Side-chain swaps in a nanobody against a Francisella phage tail assembly protein

The target is a phage tail assembly protein from Francisella, possibly a single domain of it: MNVEKIELRDEVELLDGKKTKTLELREPTRADLAAVHRVAKTDIAREDAMIIRLSGISQESLDNMPICDNNKVVYALEKMGAFDYDPKS

The starting nanobody, numbered sequentially along its chain, is: QVQLVESGGGLVQAGGSLRLSCAASGFTGGTRDVHWYRQAPGKEREWVAAISWGSGDTHYADSVKGRFTISRDNAKNTVYLQMNSLKPEDTAVYYCNVVHRKIAGKSSEYWGQGTQVTVSA

Co-folded model of the target and the binder:
């Protein structure tokens, strides 16, 4: 199972109360996609739900994440194939 | 609101160079694949090049390999197409196309209005 490790500029808090600057995202599964699709209705809410499921980051830390760190998370999700495909090849 | 603005087109002699820009704004979340297409008068729109927002991986049509280079500046939300060794056959309107890919959601597609490139013999 692949884990993407992301070195953040700013510290974040995990749901278990731990704080870290190294966010770890596990590989998403089909079940993860189904769950976030079912429980969240907007594109941003689904993205947040996935990040929380894969990393355990708190919603508050995600909401306050600087854009530079958020871009690193997006890249990790892209590398792991979490986004819909590009129909143009 | 999503906006795509192409710039950098113009008239150039064969063998010359131009750099096109695609400034993209208004995207929230997700990732993006950015494509360049071109359309000459009376012809179908033809794919030219692509770059992935996250990875920066690039792809090119055979007709432009070695002459064109696609690149990005994520801080400026801008993608560039460097066009070298231009030929009269490259004359076309060049379009920026963005595929906005989302988690657990369908991709959305956006097109710019185009920028004219004219290559004289």
């Amino acid at each position: 199972m692949n884990v993407e490790k992301i070195e953040l500029r700013d510290e974040v808090e995990l749901l278990d109360g731990k704080k870290t600057k190294t966010l770890e995202l596990r590989e998403p599964t089909r079940a993860d996609l189904a769950a976030v699709h079912r429980v969240a209705k907007t594109d941003i809410a689904r993205e947040d739900a996935m990040i929380i499921r894969l990393s355990g980051i708190s919603q508050e830390s995600l909401d306050n994440m600087p854009i530079c760190d958020n871009n690193k998370v997006v890249y990790a999700l892209e590398k792991m194939g979490a986004f819909d495909y590009d129909p143009k090849s | 609101q999503v906006q795509l603005v192409e710039s950098g087109g113009g008239l150039v002699q064969a063998g010359g160079s131009l750099r096109l820009s695609c400034a993209a704004s208004g995207f929230t979340g997700g990732t993006r694949d950015v494509h360049w297409y071109r359309q000459a008068p009376g012809k179908e729109r033809e794919w030219v090049a692509a770059i992935s927002w996250g990875s920066g991986d690039t792809h090119y049509a055979d007709s432009v390999k070695g002459r064109f280079t696609i690149s990005r500046d994520n801080a400026k939300n801008t993608v560039y197409l460097q066009m070298n060794s231009l030929k009269p056959e490259d004359t076309a309107v060049y379009y920026c196309n963005v595929v906005h890919r989302k988690i657990a959601g369908k991709s959305s597609e956006y097109w710019g209005q185009g920028t004219q490139v004219t290559v004289s013999a």

All structures and binding effects here are model predictions, so experiments might show something different.

What happens when the starting nanobody takes G54N in CDR2 and A104T in CDR3? Computed binding goes down sharply. The original residues both make backbone hydrogen bonds, G54 to the target's E78 and A104 to its R46, and A104 also rests against the target's H37. The variant cannot be placed reliably on the target. Crowding by either larger side chain is possible, but the two effects cannot be separated.

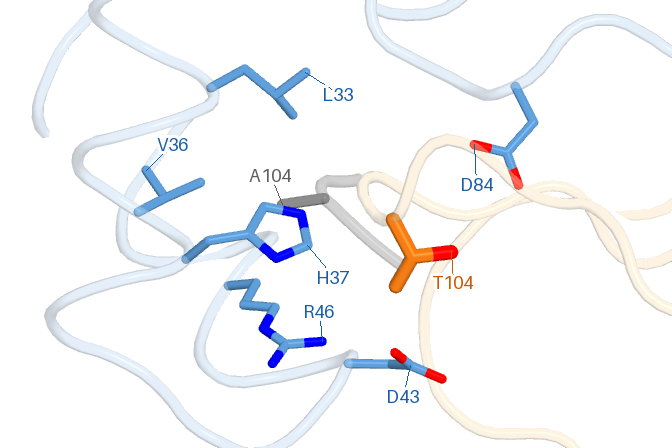
A104T near the target's V36, H37 and R46, with the old side chain gray, the new one orange and target residues blue. These views use one predicted model apiece and draw its polar contacts as dashes; some don't hold up in repeat predictions, and the text doesn't count them.

How does S52R, in CDR2, compare with the starting nanobody? It outperforms it in silico and becomes the working design. S52 only grazes the target's E78, whereas the longer arginine lies against it. No salt bridge appears, so the gain plausibly comes from closer contact and a positive charge near an acidic surface. The binder's R101 also shifts, meeting the target's F83 and leaving Y85 and D86.

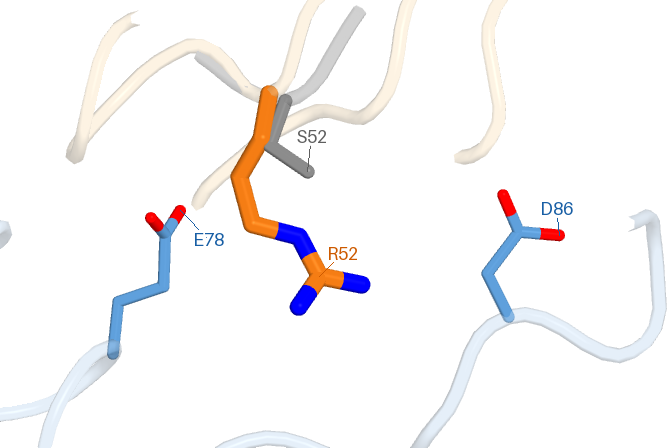
S52R with the target's E78 and D86.

What do R52H in CDR2 and A104L in CDR3 do together? The variant is predicted to bind far more weakly, and its position on the target is uncertain. Histidine is shorter than arginine and usually neutral, so it may not preserve the contact with the target's E78. Leucine adds bulk where alanine sits against the target's H37. Either change could be responsible.

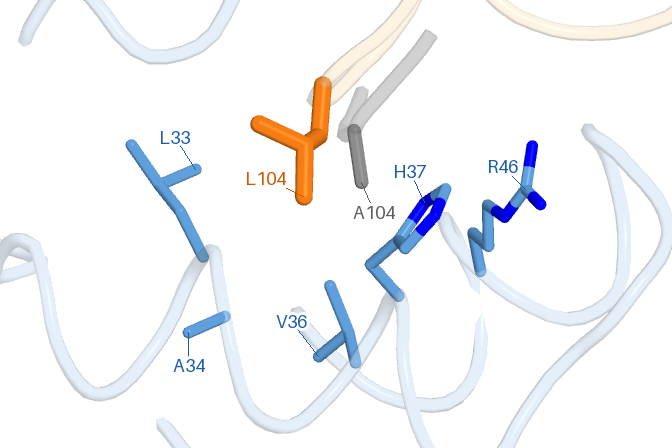
A104L among the target's L33, V36, H37 and R46.

What is the effect of K102D in CDR3? It underperforms the working design in silico by a wide margin. K102 forms a salt bridge with the target's D43, and its backbone hydrogen-bonds to that of the target's D84. The variant has no trustworthy bound structure, but a likely explanation is that aspartate replaces attraction to D43 with repulsion.

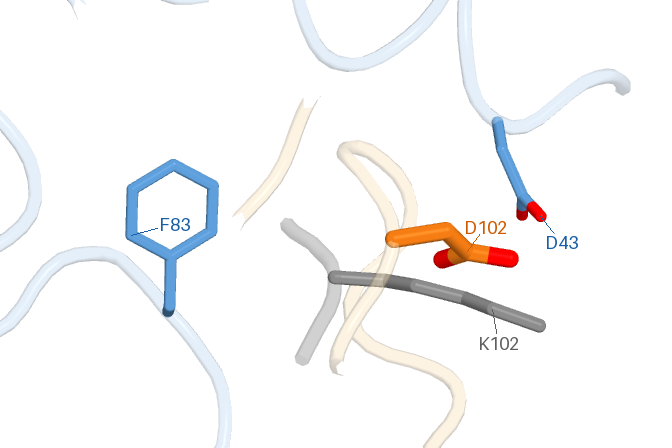
K102D, laid onto the earlier design's pose, with the target's D43 and F83.

How does the nanobody fare with G29S in CDR1 and N97D in CDR3? Computed binding goes up, and both swaps join S52R in the working design. G29 hardly reaches the target's I44 and E47, while serine settles against D43 and I44. At the other site, aspartate keeps asparagine's contact with the target's K88 and adds a salt bridge. Elsewhere the binder's A104 gains contact with V36, and its V99 loses contact with K88. The new charge pair is an appealing explanation, but neither swap is tested alone.

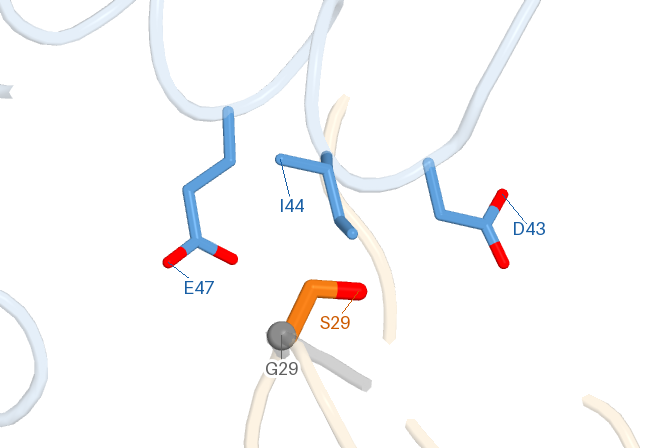
G29S beside the target's D43, I44 and E47.

What follows from S55V in CDR2? This variant is predicted to bind more weakly. Valine keeps serine's backbone hydrogen bond to the target's E78 and adds contact with Y75 and E78. The contacts do not explain the loss, and they show that touching more of the target need not improve a design.

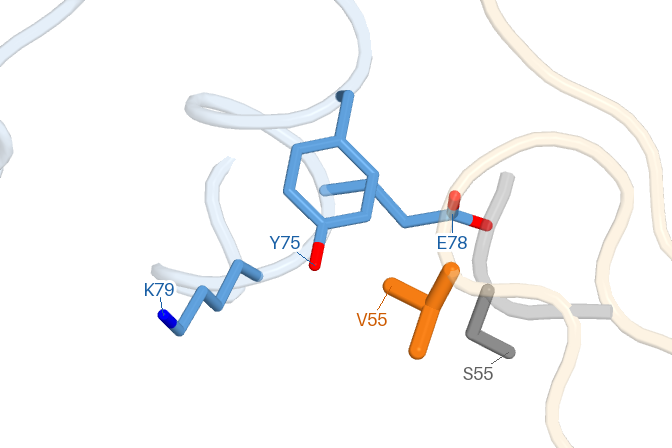
S55V with the target's Y75, E78 and K79.

Where does S107L, in CDR3, leave the design? Computed binding goes down steeply, and no dependable complex emerges. S107 hydrogen-bonds to the target's D84 through both backbone and side chain, and its hydroxyl also bonds to the backbone of Y85. Leucine has no hydroxyl and needs more room, so it probably disrupts this polar attachment to the target's loop.

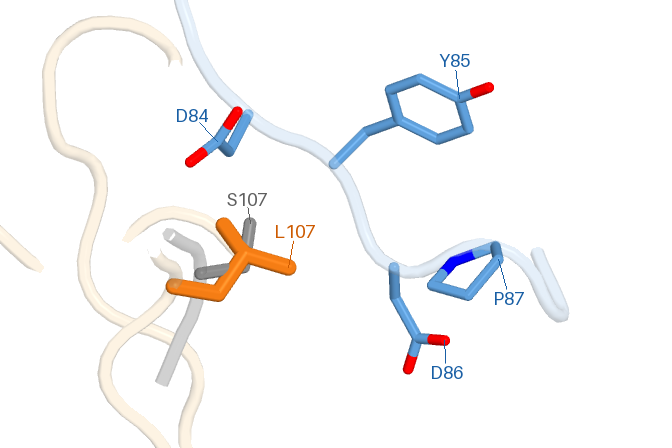
S107L next to the target's D84, Y85, D86 and P87.

What happens when G54Y and S55V are combined in CDR2? The pair outperforms the working design in silico, and both swaps are carried forward. Tyrosine keeps glycine's backbone hydrogen bond to the target's E78 and spreads its side chain across N71, V74, Y75 and E78 on the same helix. V55 retains its own backbone bond and now leans on E78 and K79, while the binder's R101 gains contact with D84, Y85 and D86. Because S55V alone is unfavorable, the gain probably comes from the tyrosine covering this helix, either by itself or in cooperation with valine.

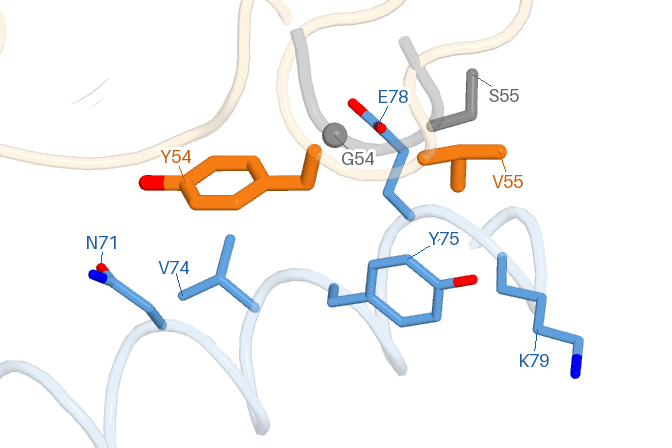
G54Y and S55V with the target's N71, V74, Y75, E78 and K79.

How does A104D in CDR3 change the prediction? The variant underperforms in silico. Alanine nestles against the target's V36 and H37, with a backbone hydrogen bond to R46. Aspartate touches L33 and H37 and hydrogen-bonds to H37, but gives up V36 and R46. The binder's G105 gains a backbone bond to the target's D84, while S107 loses its bonds to that residue and E109 fits less closely against K88. A larger, charged group in this partly nonpolar spot seems to unsettle the rest of CDR3.

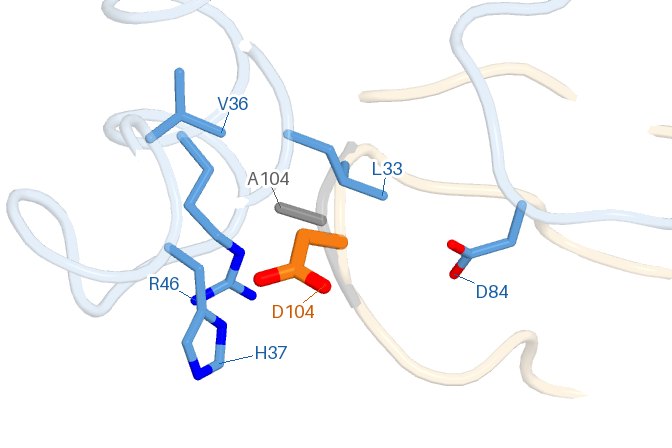
A104D among the target's L33, V36, H37, R46 and D84.

What does S29Q do in CDR1? Computed binding goes down. Glutamine keeps serine's contacts with the target's D43 and I44 and adds a hydrogen bond to D43, so the contacts alone give no reason for the decline. One possibility is that holding a long, flexible side chain still costs more than the bond returns.

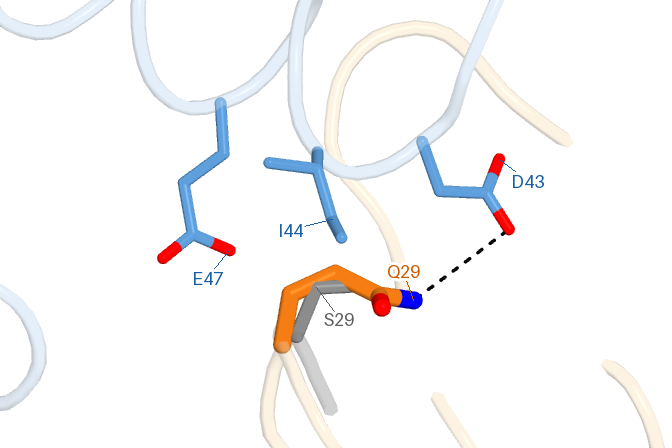
S29Q beside the target's D43, I44 and E47.

What comes of pairing S29M in CDR1 with G105S in CDR3? Much weaker binding is predicted, with no reliable placement on the target. Methionine puts a long nonpolar chain where serine meets the target's D43 and I44. G105 only brushes the target's R46 and D84, but glycine can adopt backbone angles that are difficult for serine, which may matter to the loop's shape. The loss cannot be assigned to one swap.

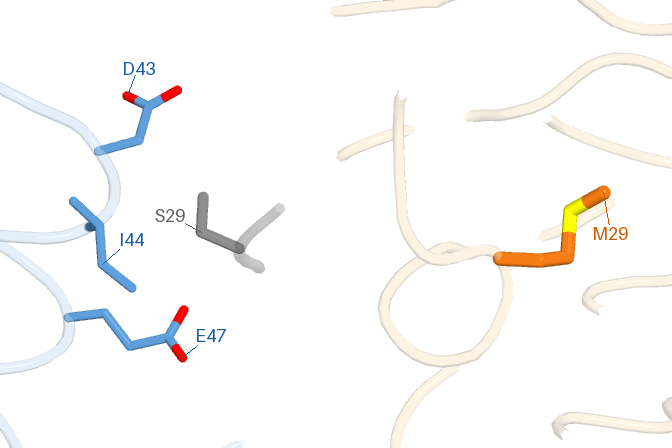
S29M, laid onto the earlier design's pose, with the target's D43, I44 and E47.

How do S29T in CDR1 and I103Y in CDR3 perform? They underperform heavily in silico, and the model cannot settle on a bound arrangement. I103 sits among the target's R46, E47, M50, A82 and F83, in a pocket with a largely nonpolar lining. Tyrosine's ring and hydroxyl may be too bulky or too polar for it. Threonine also adds a branch beside the target's D43 and I44, so the pocket is not the only possible cause.

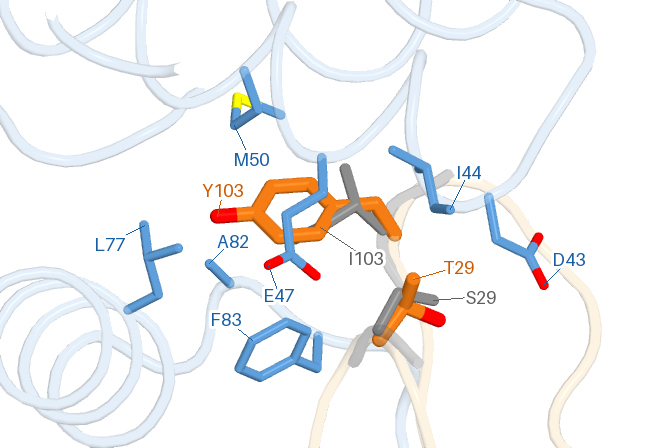
I103Y and S29T with the target's D43, I44, E47, M50, A82 and F83.

What is the result of K102E in CDR3? Computed binding goes down a long way. Glutamate still touches the target's D43, but lysine's salt bridge and the backbone bond to D84 are gone, and a negative charge now lies close to both D43 and E47. The binder's S29 also loses contact with D43, and its Y37 and D97 fit less closely against K88. Taken with K102D, this points to charge as the problem, since neither length of acidic side chain is tolerated.

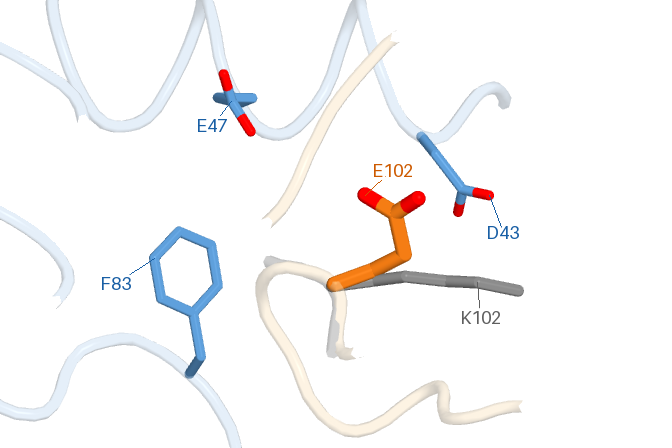
K102E with the target's D43, E47 and F83.

What happens with V55P in CDR2 and S107V in CDR3? The variant is predicted to bind much more weakly. Proline, which has no backbone NH to donate, loses the hydrogen bond to the target's E78 and touches Y75 instead of E78 and K79. V107 rests against the target's D84 without serine's bonds to D84 and Y85, and the binder's T31 also lets go of E78. New interactions do appear: the binder's R52 forms a salt bridge with E78, Y54 bonds to N71, and A104 bonds to H37. They apparently fail to offset the losses, which both swaps may share in causing.

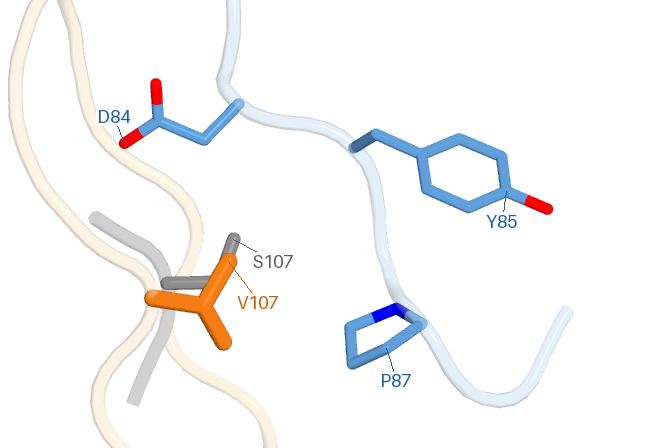
S107V next to the target's D84, Y85 and P87.

How does S29A in CDR1 fare alongside S107Y in CDR3? Computed binding goes down greatly, and the complex is too uncertain to read. Alanine removes the hydroxyl next to the target's D43 and I44. Tyrosine has a hydroxyl, but carries it much farther out than S107 does, probably too far to reproduce the bonds to the target's D84 and Y85. That fits the S107L result, although S29A may contribute.

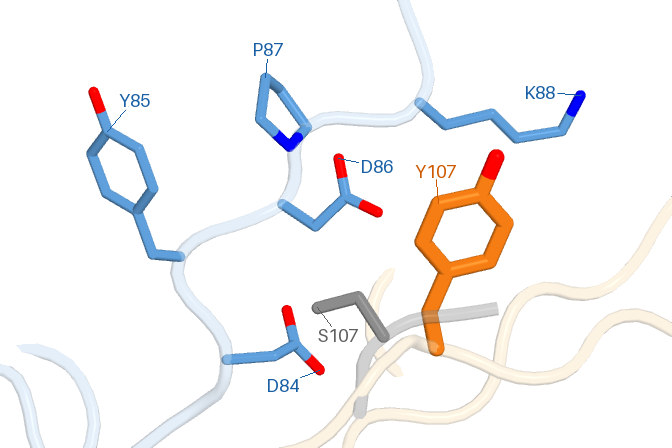
S107Y with the target's D84, Y85, D86, P87 and K88.

What do S29E in CDR1 and E109G in CDR3 bring? This variant underperforms badly in silico and yields no credible bound structure. Glutamate at 29 would bring negative charge toward the target's D43 and E47. Glycine at 109 removes a side chain that lies against the target's K88 and forms a salt bridge with it. Both changes look electrostatically unfavorable, and their shares are unknown.

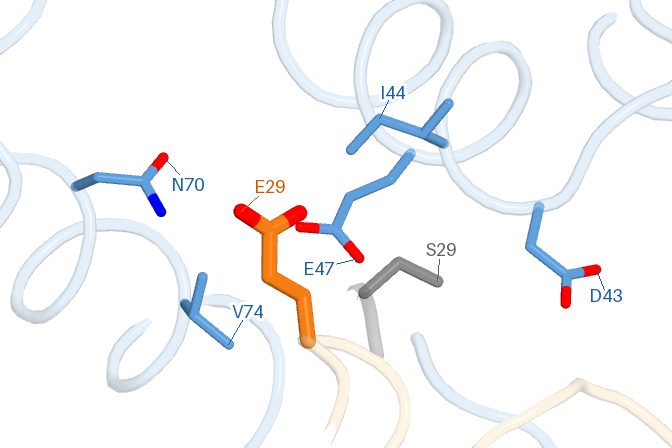
S29E, laid onto the earlier design's pose, with the target's D43, I44 and E47.

What is predicted for V55N in CDR2 with I103R in CDR3? Binding is expected to be far weaker, and the variant's placement is unresolved. Asparagine replaces the nonpolar side chain that meets the target's E78 and K79. Arginine brings a long, charged group to the pocket by the target's M50, A82 and F83. Even with the target's E47 nearby, burying that charge could be costly, though V55N cannot be ruled out.

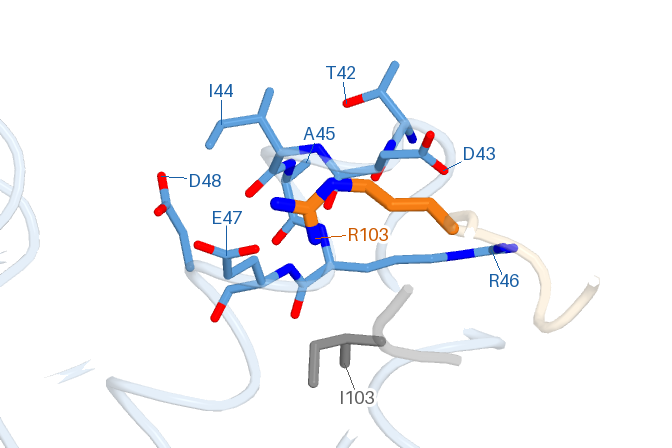
I103R, laid onto the earlier design's pose, with the target's D43, I44, R46 and E47.

How does the design respond to S29T in CDR1 with I103T in CDR3? Computed binding goes down substantially. T29 touches the target's I44 and E47 but leaves D43. T103 stays against M50, A82 and F83 and hydrogen-bonds to E47, while losing contact with R46. The binder's A104 gains backbone bonds to H37 and E47, but G30 loses its bond to E47, and R101 withdraws from D84 and Y85. Threonine may fill the pocket less well than isoleucine, although S29T, present in the I103Y variant too, could contribute to both losses.

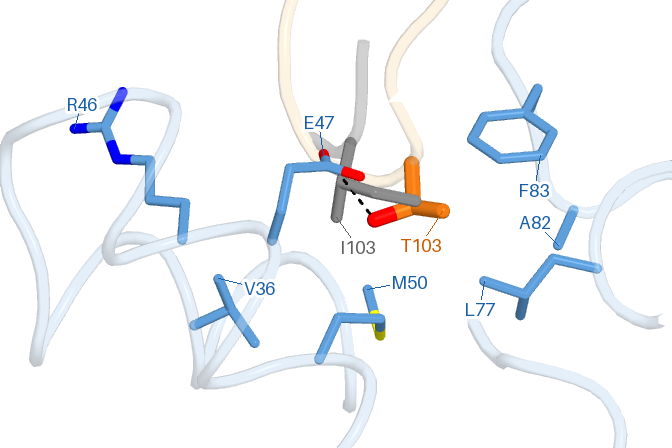
I103T among the target's R46, E47, M50, A82 and F83.

The best design overall carries G29S, S52R, G54Y, S55V and N97D. It far outperforms the starting nanobody in silico, and its interface is predicted with confidence. Its sequence is: QVQLVESGGGLVQAGGSLRLSCAASGFTSGTRDVHWYRQAPGKEREWVAAIRWYVGDTHYADSVKGRFTISRDNAKNTVYLQMNSLKPEDTAVYYCDVVHRKIAGKSSEYWGQGTQVTVSA

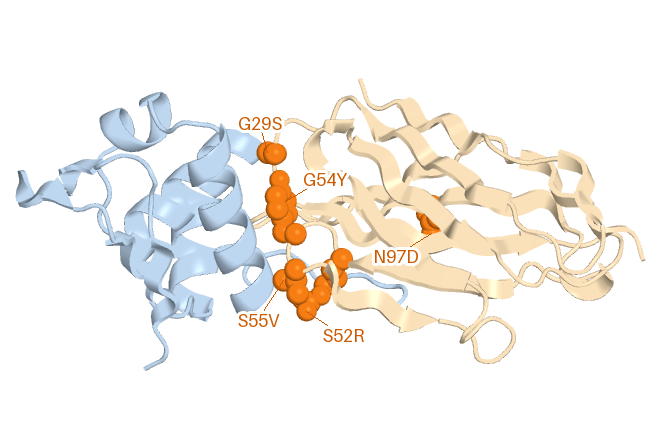
The whole final complex, with the target pale blue, the binder pale orange and the side chains that differ from the start as orange spheres.

The predictions favor a binder whose charges complement this target's: K102 opposite the target's D43, R52 and R101 around its E78, and D97 and E109 at its K88. They also favor the small, polar S107 against the target's D84 and Y85, and a small A104 beside its V36 and H37. On the target's helix from N71 to K79, the preferred arrangement is an aromatic Y54 paired with V55, both keeping their backbone bonds to E78. The nonpolar I103 appears to suit the pocket by the target's M50, A82 and F83, and serine is the best-supported choice at the binder's position 29, though most evidence for these two comes from paired swaps.

The clearest things to avoid, according to the predictions, are an acidic residue at the binder's position 102 and a bulky nonpolar one at 107. Aspartate at 104, glutamine at 29 and valine at 55 without the neighboring tyrosine are also disfavored, even though each makes new contacts with the target.